A binder for this site on endoribonuclease YbeY, from the Parcubacteria group, had to accommodate two kinds of chemistry at once. A helix and the neighbouring strands presented aliphatic and aromatic side chains, with acidic and basic groups close by, so covering the nonpolar surface also meant approaching charges of both signs.

The target sequence was: MLLSIKHIVKKFPQAVRKKLPGEIAVVAVSEKESQALNRVYRKKNKAANVLSFWYSKEYGEIIVCPSLIRLHARAEGHTYQYQMTWMILHGTIHLSGLHHETSAGIARRIETLEQKILDSIFPHVPKDHYRP

The starting design, a minibinder of 67 residues, was: MRRVTMVDLVRWYRKLSADEEFRELIERIWEDPRKQREALERLERILREQGDPTPEEAKRVLEEVLA

Predicted complex (target, then binder):
């Protein structure tokens, strides 16, 4: 079963949590809606698994595309629950602004954090061998 | 309390037969945080007072805010 966004946020270090909006909504959209949002937000004419929109210190959104996430879960040999949780973790990191730091190795630090949290939620799932 | 967000704007745009003019207004709103806040607040007021705006009403609000 999927953990709520509140429970997922609690898995993050305090340094990440303090940068998050006070309220976070997880919103599901269709592939066509995701494509339209991604075109407006990132200037890319394709659907995205996950997008994050910061509105204020009080509110942000993690936008997920369940059909695309399910497709990619099958391609990776993951359950849908695992893949969706991973995308929400990724979206949470984007909302925190951690990915904007320019230090060497920031991408590896993010991947390590994501994997640590995934392992704590899914302790018996094989290691993900596809890395974007 | 229900918020109006960029997701709602995209959904209304698609209901208006994916009107290219509407999409361009949404892009301009996205790139201007002050006008974005004004547009979403006006649509939220409409939602609270009258119920869901029609796609045409949503487009008109963006036109007015960006005018």
């Amino acid at each position: 079963m999927l953990l709520s966004i509140k429970h997922i946020v609690k898995k993050f270090p305090q340094a990440v949590r303090k940068k998050l909006p006070g309220e976070i909504a997880v919103v599901a959209v269709s592939e066509k809606e995701s494509q339209a949002l991604n075109r407006v937000y990132r200037k890319k004419n394709k659907a995205a698994n996950v997008l994050s929109f910061w509105y204020s210190k009080e509110y942000g959104e993690i936008i997920v595309c369940p059909s695309l996430i399910r497709l990619h879960a099958r391609a990776e040999g993951h359950t849908y629950q695992y893949q969706m949780t991973w995308m929400i973790l990724h979206g949470t990191i984007h909302l925190s602004g951690l990915h904007h730091e320019t230090s060497a190795g920031i991408a590896r630090r993010i991947e390590t954090l994501e994997q640590k949290i995934l392992d704590s939620i899914f302790p018996h799932v094989p290691k993900d061998h596809y890395r974007p | 309390m229900r918020r109006v967000t960029m997701v709602d704007l995209v959904r209304w745009y698609r209901k208006l037969s994916a009107d290219e003019e509407f999409r361009e207004l949404i892009e301009r709103i996205w790139e201007d945080p002050r006008k974005q806040r004004e547009a979403l607040e006006r649509l939220e007021r409409i939602l609270r007072e009258q119920g869901d705006p029609t796609p045409e009403e949503a487009k008109r609000v963006l036109e007015e805010v960006l005018a």

All structures and outcomes described here were predicted by a model, and none was measured in an experiment.

The starting binder met the target mainly through its N-terminal loop and first two helices. At each step, a script made one or more replacements in the best design so far, the incumbent, and the variant was compared with it.

The first step, R3E, gave a far lower predicted affinity. In the binder's N-terminal loop, Arg3 had formed a salt bridge with target Glu23 and rested against target Tyr59. The variant could not be placed on the target with confidence, so its contacts were unknown, but a glutamate here would be expected to turn attraction into repulsion.

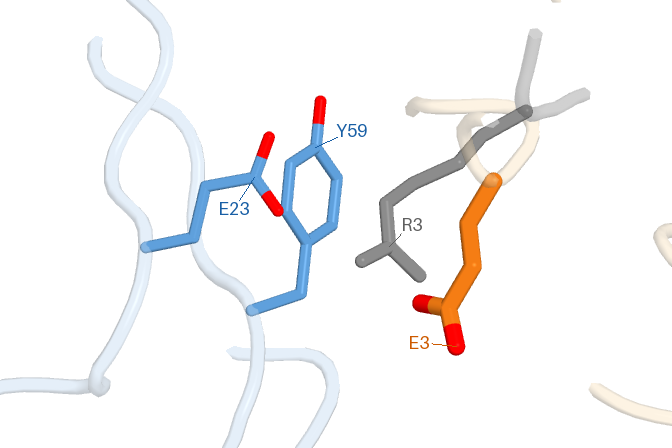
R3E near target Glu23 and Tyr59, with the variant laid onto the earlier pose, the old side chain in gray, the new one in orange and target residues in blue. The close-ups each come from a single predicted structure, whose polar contacts are dashed; the description keeps to bonds found in a majority of the models.

R11I, in the first helix, was predicted to be strongly deleterious. Binder Arg11 had lain against target Glu33, paired with its charge and hydrogen-bonded to the backbone of target Ala28. Isoleucine can supply neither polar interaction, which probably explained the loss, although no reliable pose emerged for the variant. The starting design was retained.

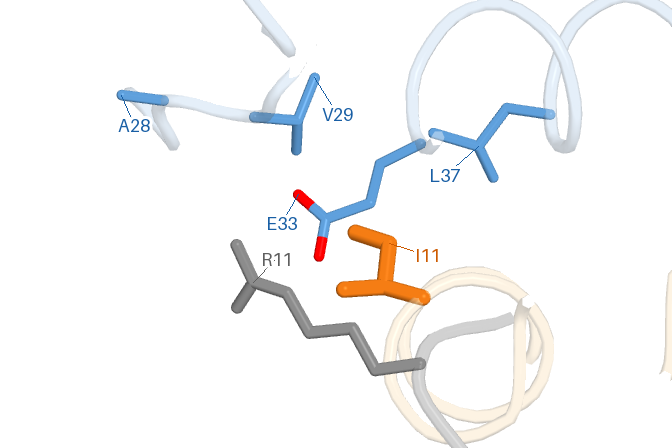
R11I with target Ala28, Val29, Glu33 and Leu37.

With R14L, one turn further along the helix, predicted affinity was far higher. Binder Arg14 had touched target Lys32 and Glu33 without forming a salt bridge, whereas the leucine touched Glu33. As no contact was added, the benefit plausibly came from removing a positive charge near Lys32 and substituting a side chain that sheds water more easily. This variant became the incumbent.

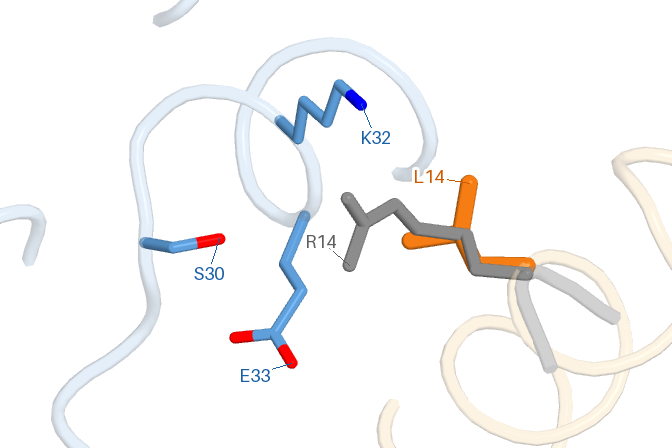
R14L beside target Ser30, Lys32 and Glu33.

At the same position, L14H lowered predicted affinity. Histidine reached target Lys32 as well as Glu33, while binder Val10 gained contact with Glu33 and binder Val7 lost contact with target Leu37. These shifts gave no clear explanation, but a polar ring may have suited the hydrocarbon stems of Lys32 and Glu33 less well than leucine, which was kept.

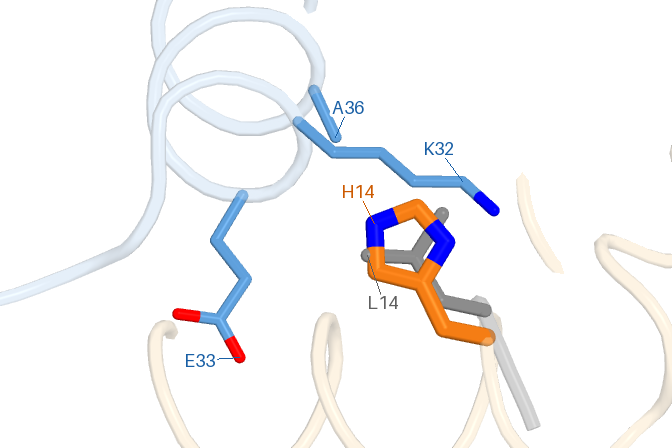
L14H with target Lys32, Glu33 and Ala36.

The paired replacement E27M/W30L, in the second helix, was predicted to be deleterious. Methionine touched target Val40 much as Glu27 had, but of the three target residues covered by Trp30, namely Val40, Tyr41 and Phe53, leucine retained only the first. Binder Ile26 also left Val40, and contacts along the first helix were rearranged. Thinner packing was a possible cause, although this step could not separate the two replacements, and neither was retained.

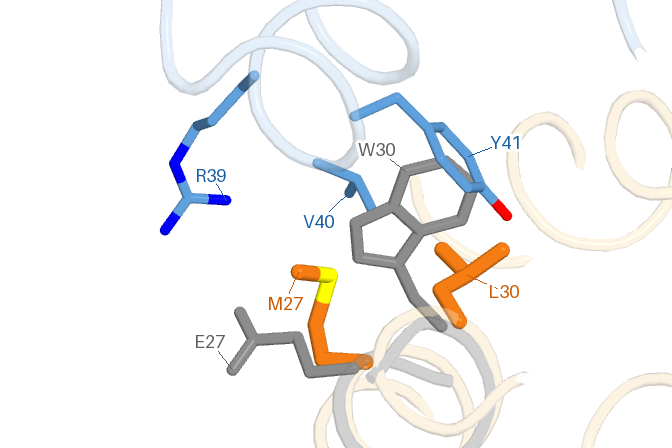
E27M/W30L near target Arg39, Val40 and Tyr41, with the old binder laid onto the new pose.

Predicted affinity was higher after R23E/D52E. In the binder's second helix, Arg23 had lain against target Arg39, bringing two positive charges together. Glutamate preserved the contact and made it a salt bridge, and binder Tyr13 gained a hydrogen bond to the same arginine. Loop position 52 had no persistent target contact before or after. The charge reversal was thus the more obvious explanation, though it was not tested alone, and both replacements passed into the incumbent alongside R14L.

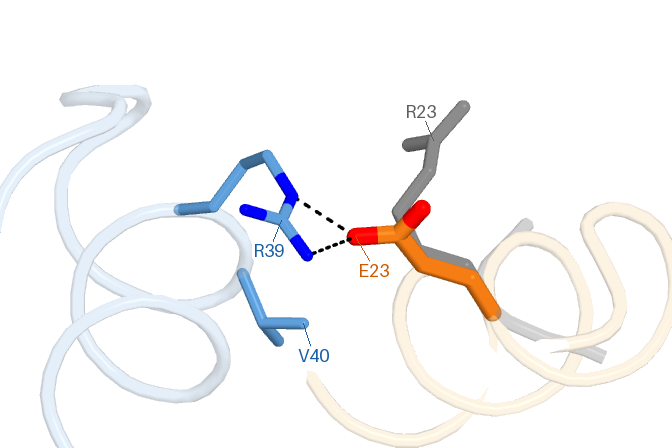
R23E beside target Arg39 and Val40.

For R11H/E27L, the prediction was a much lower affinity. Histidine at binder position 11 hydrogen-bonded to target Glu33 but reproduced neither the salt bridge nor the bond to the Ala28 backbone. Leucine at position 27 stayed against target Val40. Elsewhere, binder Trp30 lost Val40, and a salt bridge between binder Glu31 and target Lys43 disappeared. New nonpolar contacts from the first helix evidently did not compensate. The result agreed with R11I, although a contribution from E27L could not be excluded.

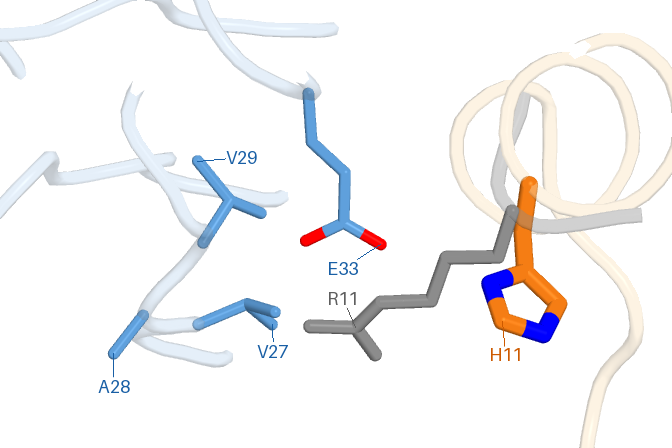
R11H with target Val27, Ala28, Val29 and Glu33.

V7A/P53V was predicted to be highly deleterious. Val7, in the binder's first helix, had packed against target Leu37 and Ile63, whereas alanine only grazed these residues and Glu61. Shortening the side chain probably left this hydrophobic patch underfilled. Position 53 made no lasting target contact in either form, but removing a loop proline could have affected the binder's own conformation, so the loss could not be assigned to V7A alone.

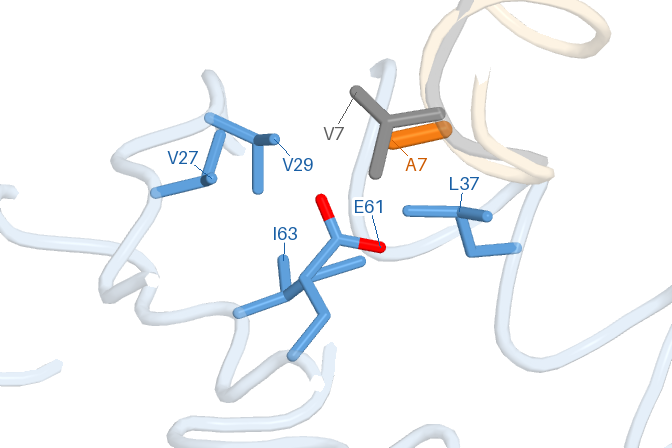
V7A among target Val27, Val29, Leu37, Glu61 and Ile63.

R3E then recurred on the current incumbent, and predicted affinity was again far lower. This time the contacts could be read: binder Glu3 still lay against target Tyr59, but the salt bridge to target Glu23 was gone. Survival of the aromatic contact suggested that charge was the more important contribution of the arginine.

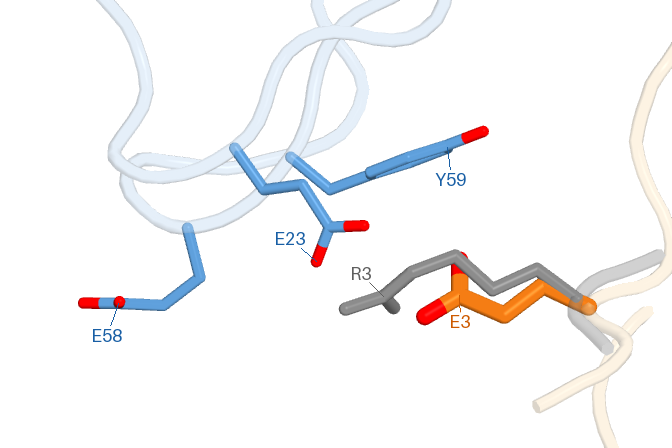
R3E with target Glu23, Glu58 and Tyr59.

The replacement V10A gave a lower predicted affinity. From the first helix, binder Val10 had spanned Glu33, Ala36 and Leu37 on the target helix, while alanine reached only Leu37. The two methyl groups that distinguish valine from alanine appeared to help fill the space between the helices, and valine was kept.

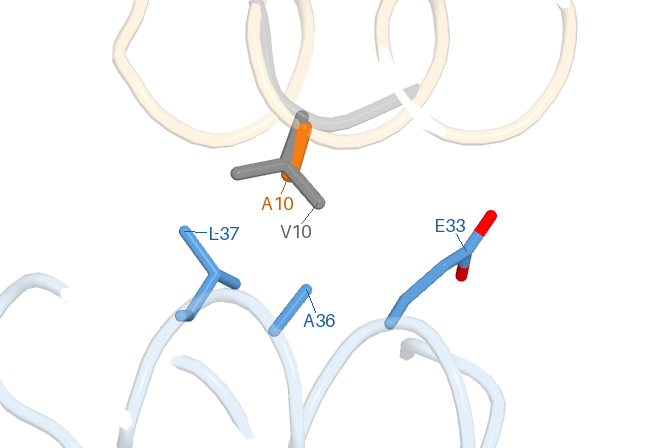
V10A facing target Glu33, Ala36 and Leu37.

On its own, W30L was predicted to be neutral. Leucine maintained contact with target Val40 and Tyr41 but not Phe53, and the bridge from binder Glu31 to target Lys43 was lost. Neither interaction therefore seemed essential in this background. The result cast some suspicion on E27M, or the combination, in the earlier E27M/W30L step, although the incumbent had changed in between. With no advantage to leucine, Trp30 stayed.

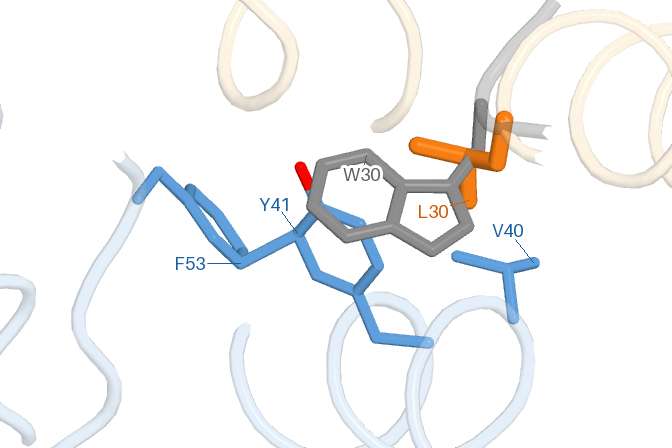
W30L with target Val40, Tyr41 and Phe53.

Predicted affinity fell sharply with R11N. Like histidine, asparagine formed a hydrogen bond to target Glu33 in place of the arginine's salt bridge, packing and bond to the Ala28 backbone. Taken with the isoleucine and histidine variants, this suggested that polarity alone was insufficient at binder position 11, where arginine combined reach, positive charge and several hydrogen-bond donors.

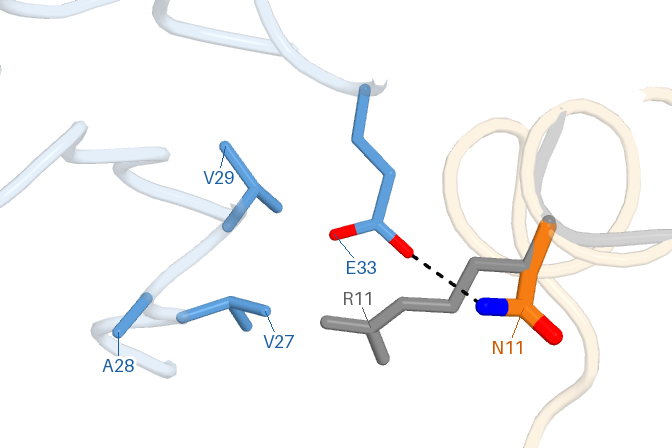
R11N near target Val27, Ala28, Val29 and Glu33.

R3I was predicted to be severely deleterious. Isoleucine held neither target Glu23 nor Tyr59 and found no other stable partner. The effect extended across the interface, as binder Met6, Ile26 and Leu40 parted from target Phe53, Val40 and Tyr55, respectively. Since an uncharged residue also fared poorly here, repulsion was unlikely to be the whole explanation for R3E, and the Arg3 salt bridge may have helped to seat the binder.

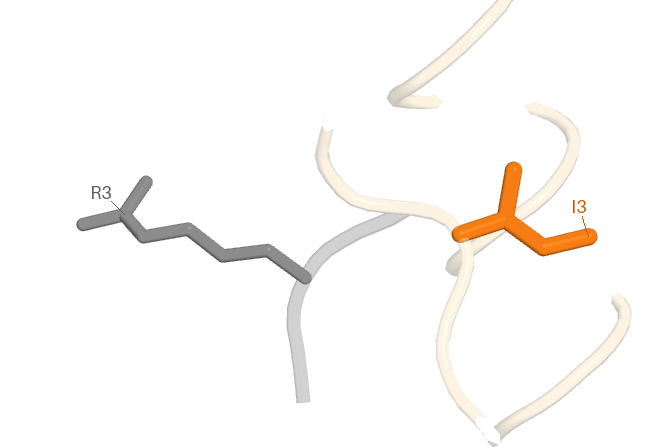
R3I, with the old binder laid onto the new pose and no target residue near enough to be drawn.

With Y13D, in the first helix, predicted affinity was lower. Binder Tyr13 had hydrogen-bonded to target Arg39, and the much shorter aspartate made no sustained target contact despite its complementary charge. The cost may have reflected that lost bond, the loss of the aromatic ring or the modest tendency of aspartate to form helices.

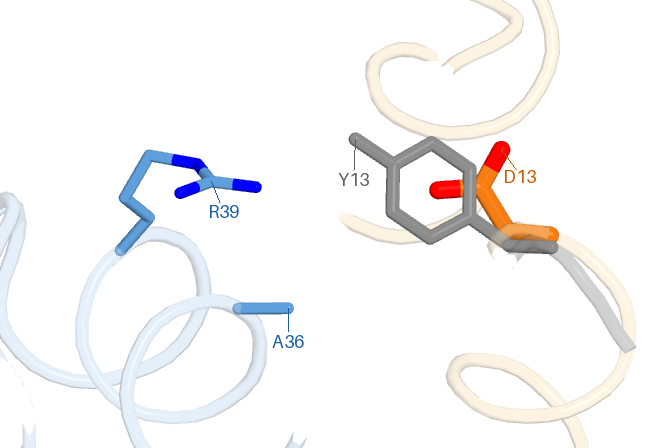
Y13D with target Ala36 and Arg39.

M6D led to a far lower predicted affinity. Early in the first helix, binder Met6 had rested on target Phe53 and Tyr55, with a backbone hydrogen bond to the latter. Aspartate kept these contacts, touched target Tyr41 and added hydrogen bonds to both tyrosines, while binder Glu31 lost its bridge to target Lys43. The added bonds probably could not repay the cost of stripping water from a carboxylate among aromatic rings, a setting well suited to flexible, nonpolar methionine.

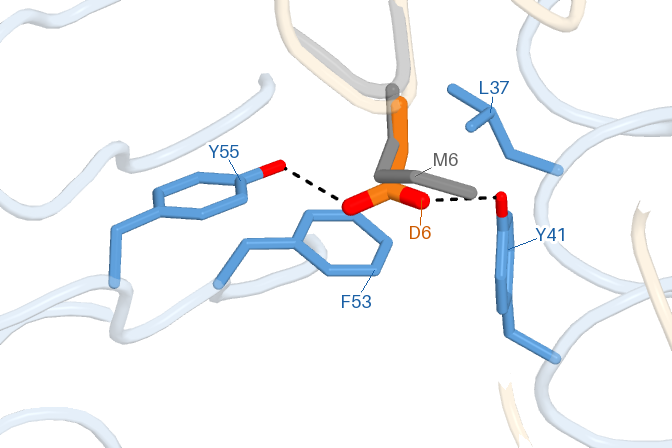
M6D among target Leu37, Tyr41, Phe53 and Tyr55.

The combination V10L/L14Y was predicted to be strongly deleterious. In the incumbent, binder Val10 and Leu14 together covered Lys32, Glu33, Ala36 and Leu37 of the target helix. Enlarging both side chains may have crowded this face, but the variant had no dependable pose in which to confirm a clash, and neither replacement was examined separately.

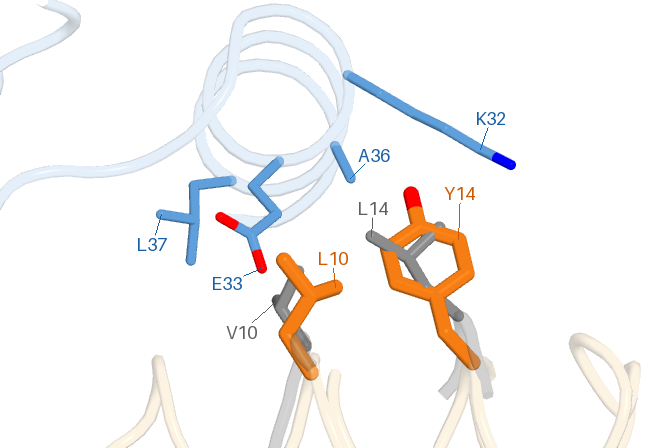
V10L/L14Y with target Lys32, Glu33, Ala36 and Leu37.

L16G was predicted to be beneficial and was carried into the incumbent. Neither leucine nor glycine, in the loop after the binder's first helix, made steady contact with the target, and the hydrogen bond from binder Tyr13 to target Arg39 was lost, suggesting that it was dispensable. The contacts did not explain the gain. Glycine may have eased the turn between the helices, since it can adopt backbone angles unfavourable to other residues.

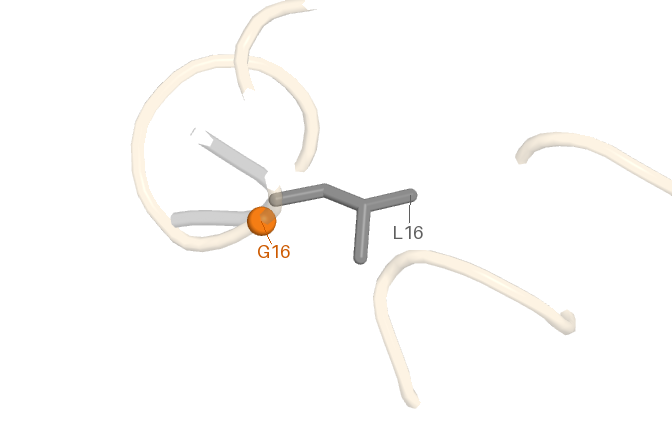
L16G, with no target residue close enough to be shown.

Against this incumbent, A18P/W30Y had a lower predicted affinity. Tyrosine at binder position 30 touched only target Tyr41, whereas tryptophan had also covered Val40 and Phe53. Because the neutral W30L variant had retained both Val40 and Tyr41, spanning that pair may have mattered. Loop position 18 had no consistent target contact in either form, but proline could have constrained the backbone, leaving the cause unresolved.

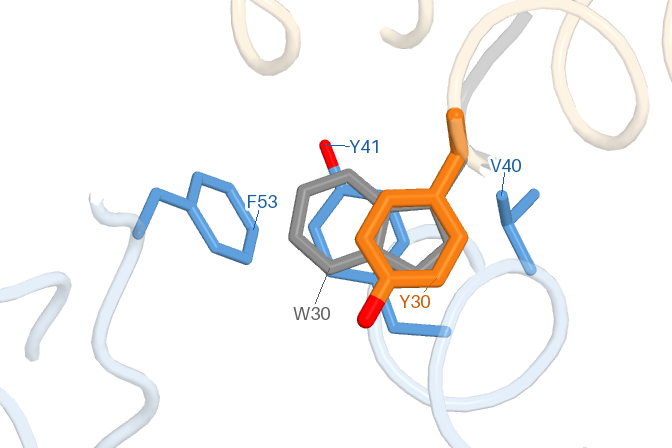
W30Y beside target Val40, Tyr41 and Phe53.

E23K, in the binder's second helix, was predicted to be deleterious and was not kept. Lysine still lay against target Arg39, but the salt bridge gave way to a pairing of like charges, and binder Glu27 lost a salt bridge to target Lys43. This single replacement supported the inference from R23E/D52E that an acidic residue suited the position better than a basic one.

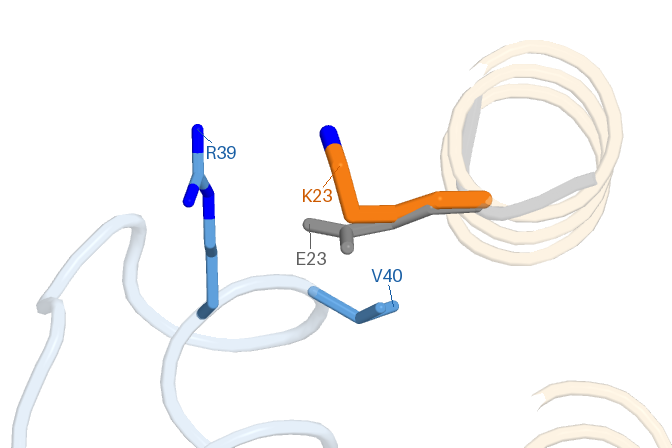
E23K with target Arg39 and Val40.

The best design overall carried R14L/L16G/R23E/D52E, and had a confidently modelled interface and a far higher predicted affinity than the start. Its sequence was: MRRVTMVDLVRWYLKGSADEEFEELIERIWEDPRKQREALERLERILREQGEPTPEEAKRVLEEVLA

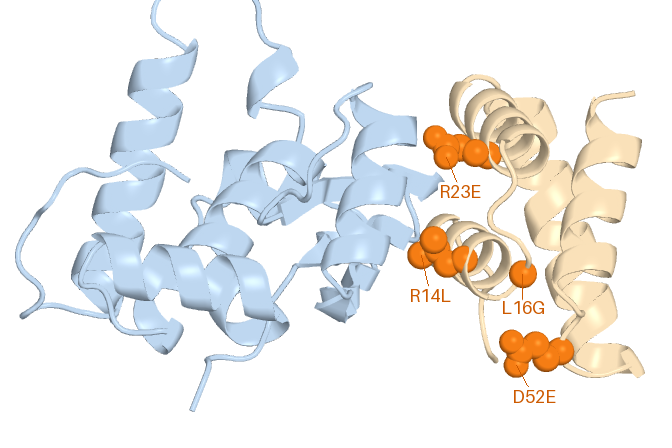
The whole final complex, with the target in pale blue, the binder in pale orange and the side chains that differ from the start as orange spheres.

Taken together, the predictions favoured a binder that matched the target's charges locally. Arginine was strongly preferred at binder position 3, opposite target Glu23, and at position 11, where it engaged both target Glu33 and the Ala28 backbone. Glutamate was favoured at binder position 23, opposite target Arg39. Binder Glu27 and Glu31 also paired with target Lys43 in the best design, although their individual value was not established.

Between these charges, the predictions favoured nonpolar binder side chains of suitable size: methionine at position 6 against target Phe53 and Tyr55, valine at 7 against Ile63, valine at 10 against Ala36 and Leu37, and leucine at 14 beside Lys32 and Glu33. Position 30 accepted either tryptophan or leucine over target Val40 and Tyr41, and glycine was preferred to leucine at loop position 16. The changes to avoid, on these predictions, were removing either key arginine, placing a positive charge beside target Lys32 or Arg39, introducing a carboxylate among the aromatic rings, shrinking Val10 and probably Val7, and enlarging positions 10 and 14 together.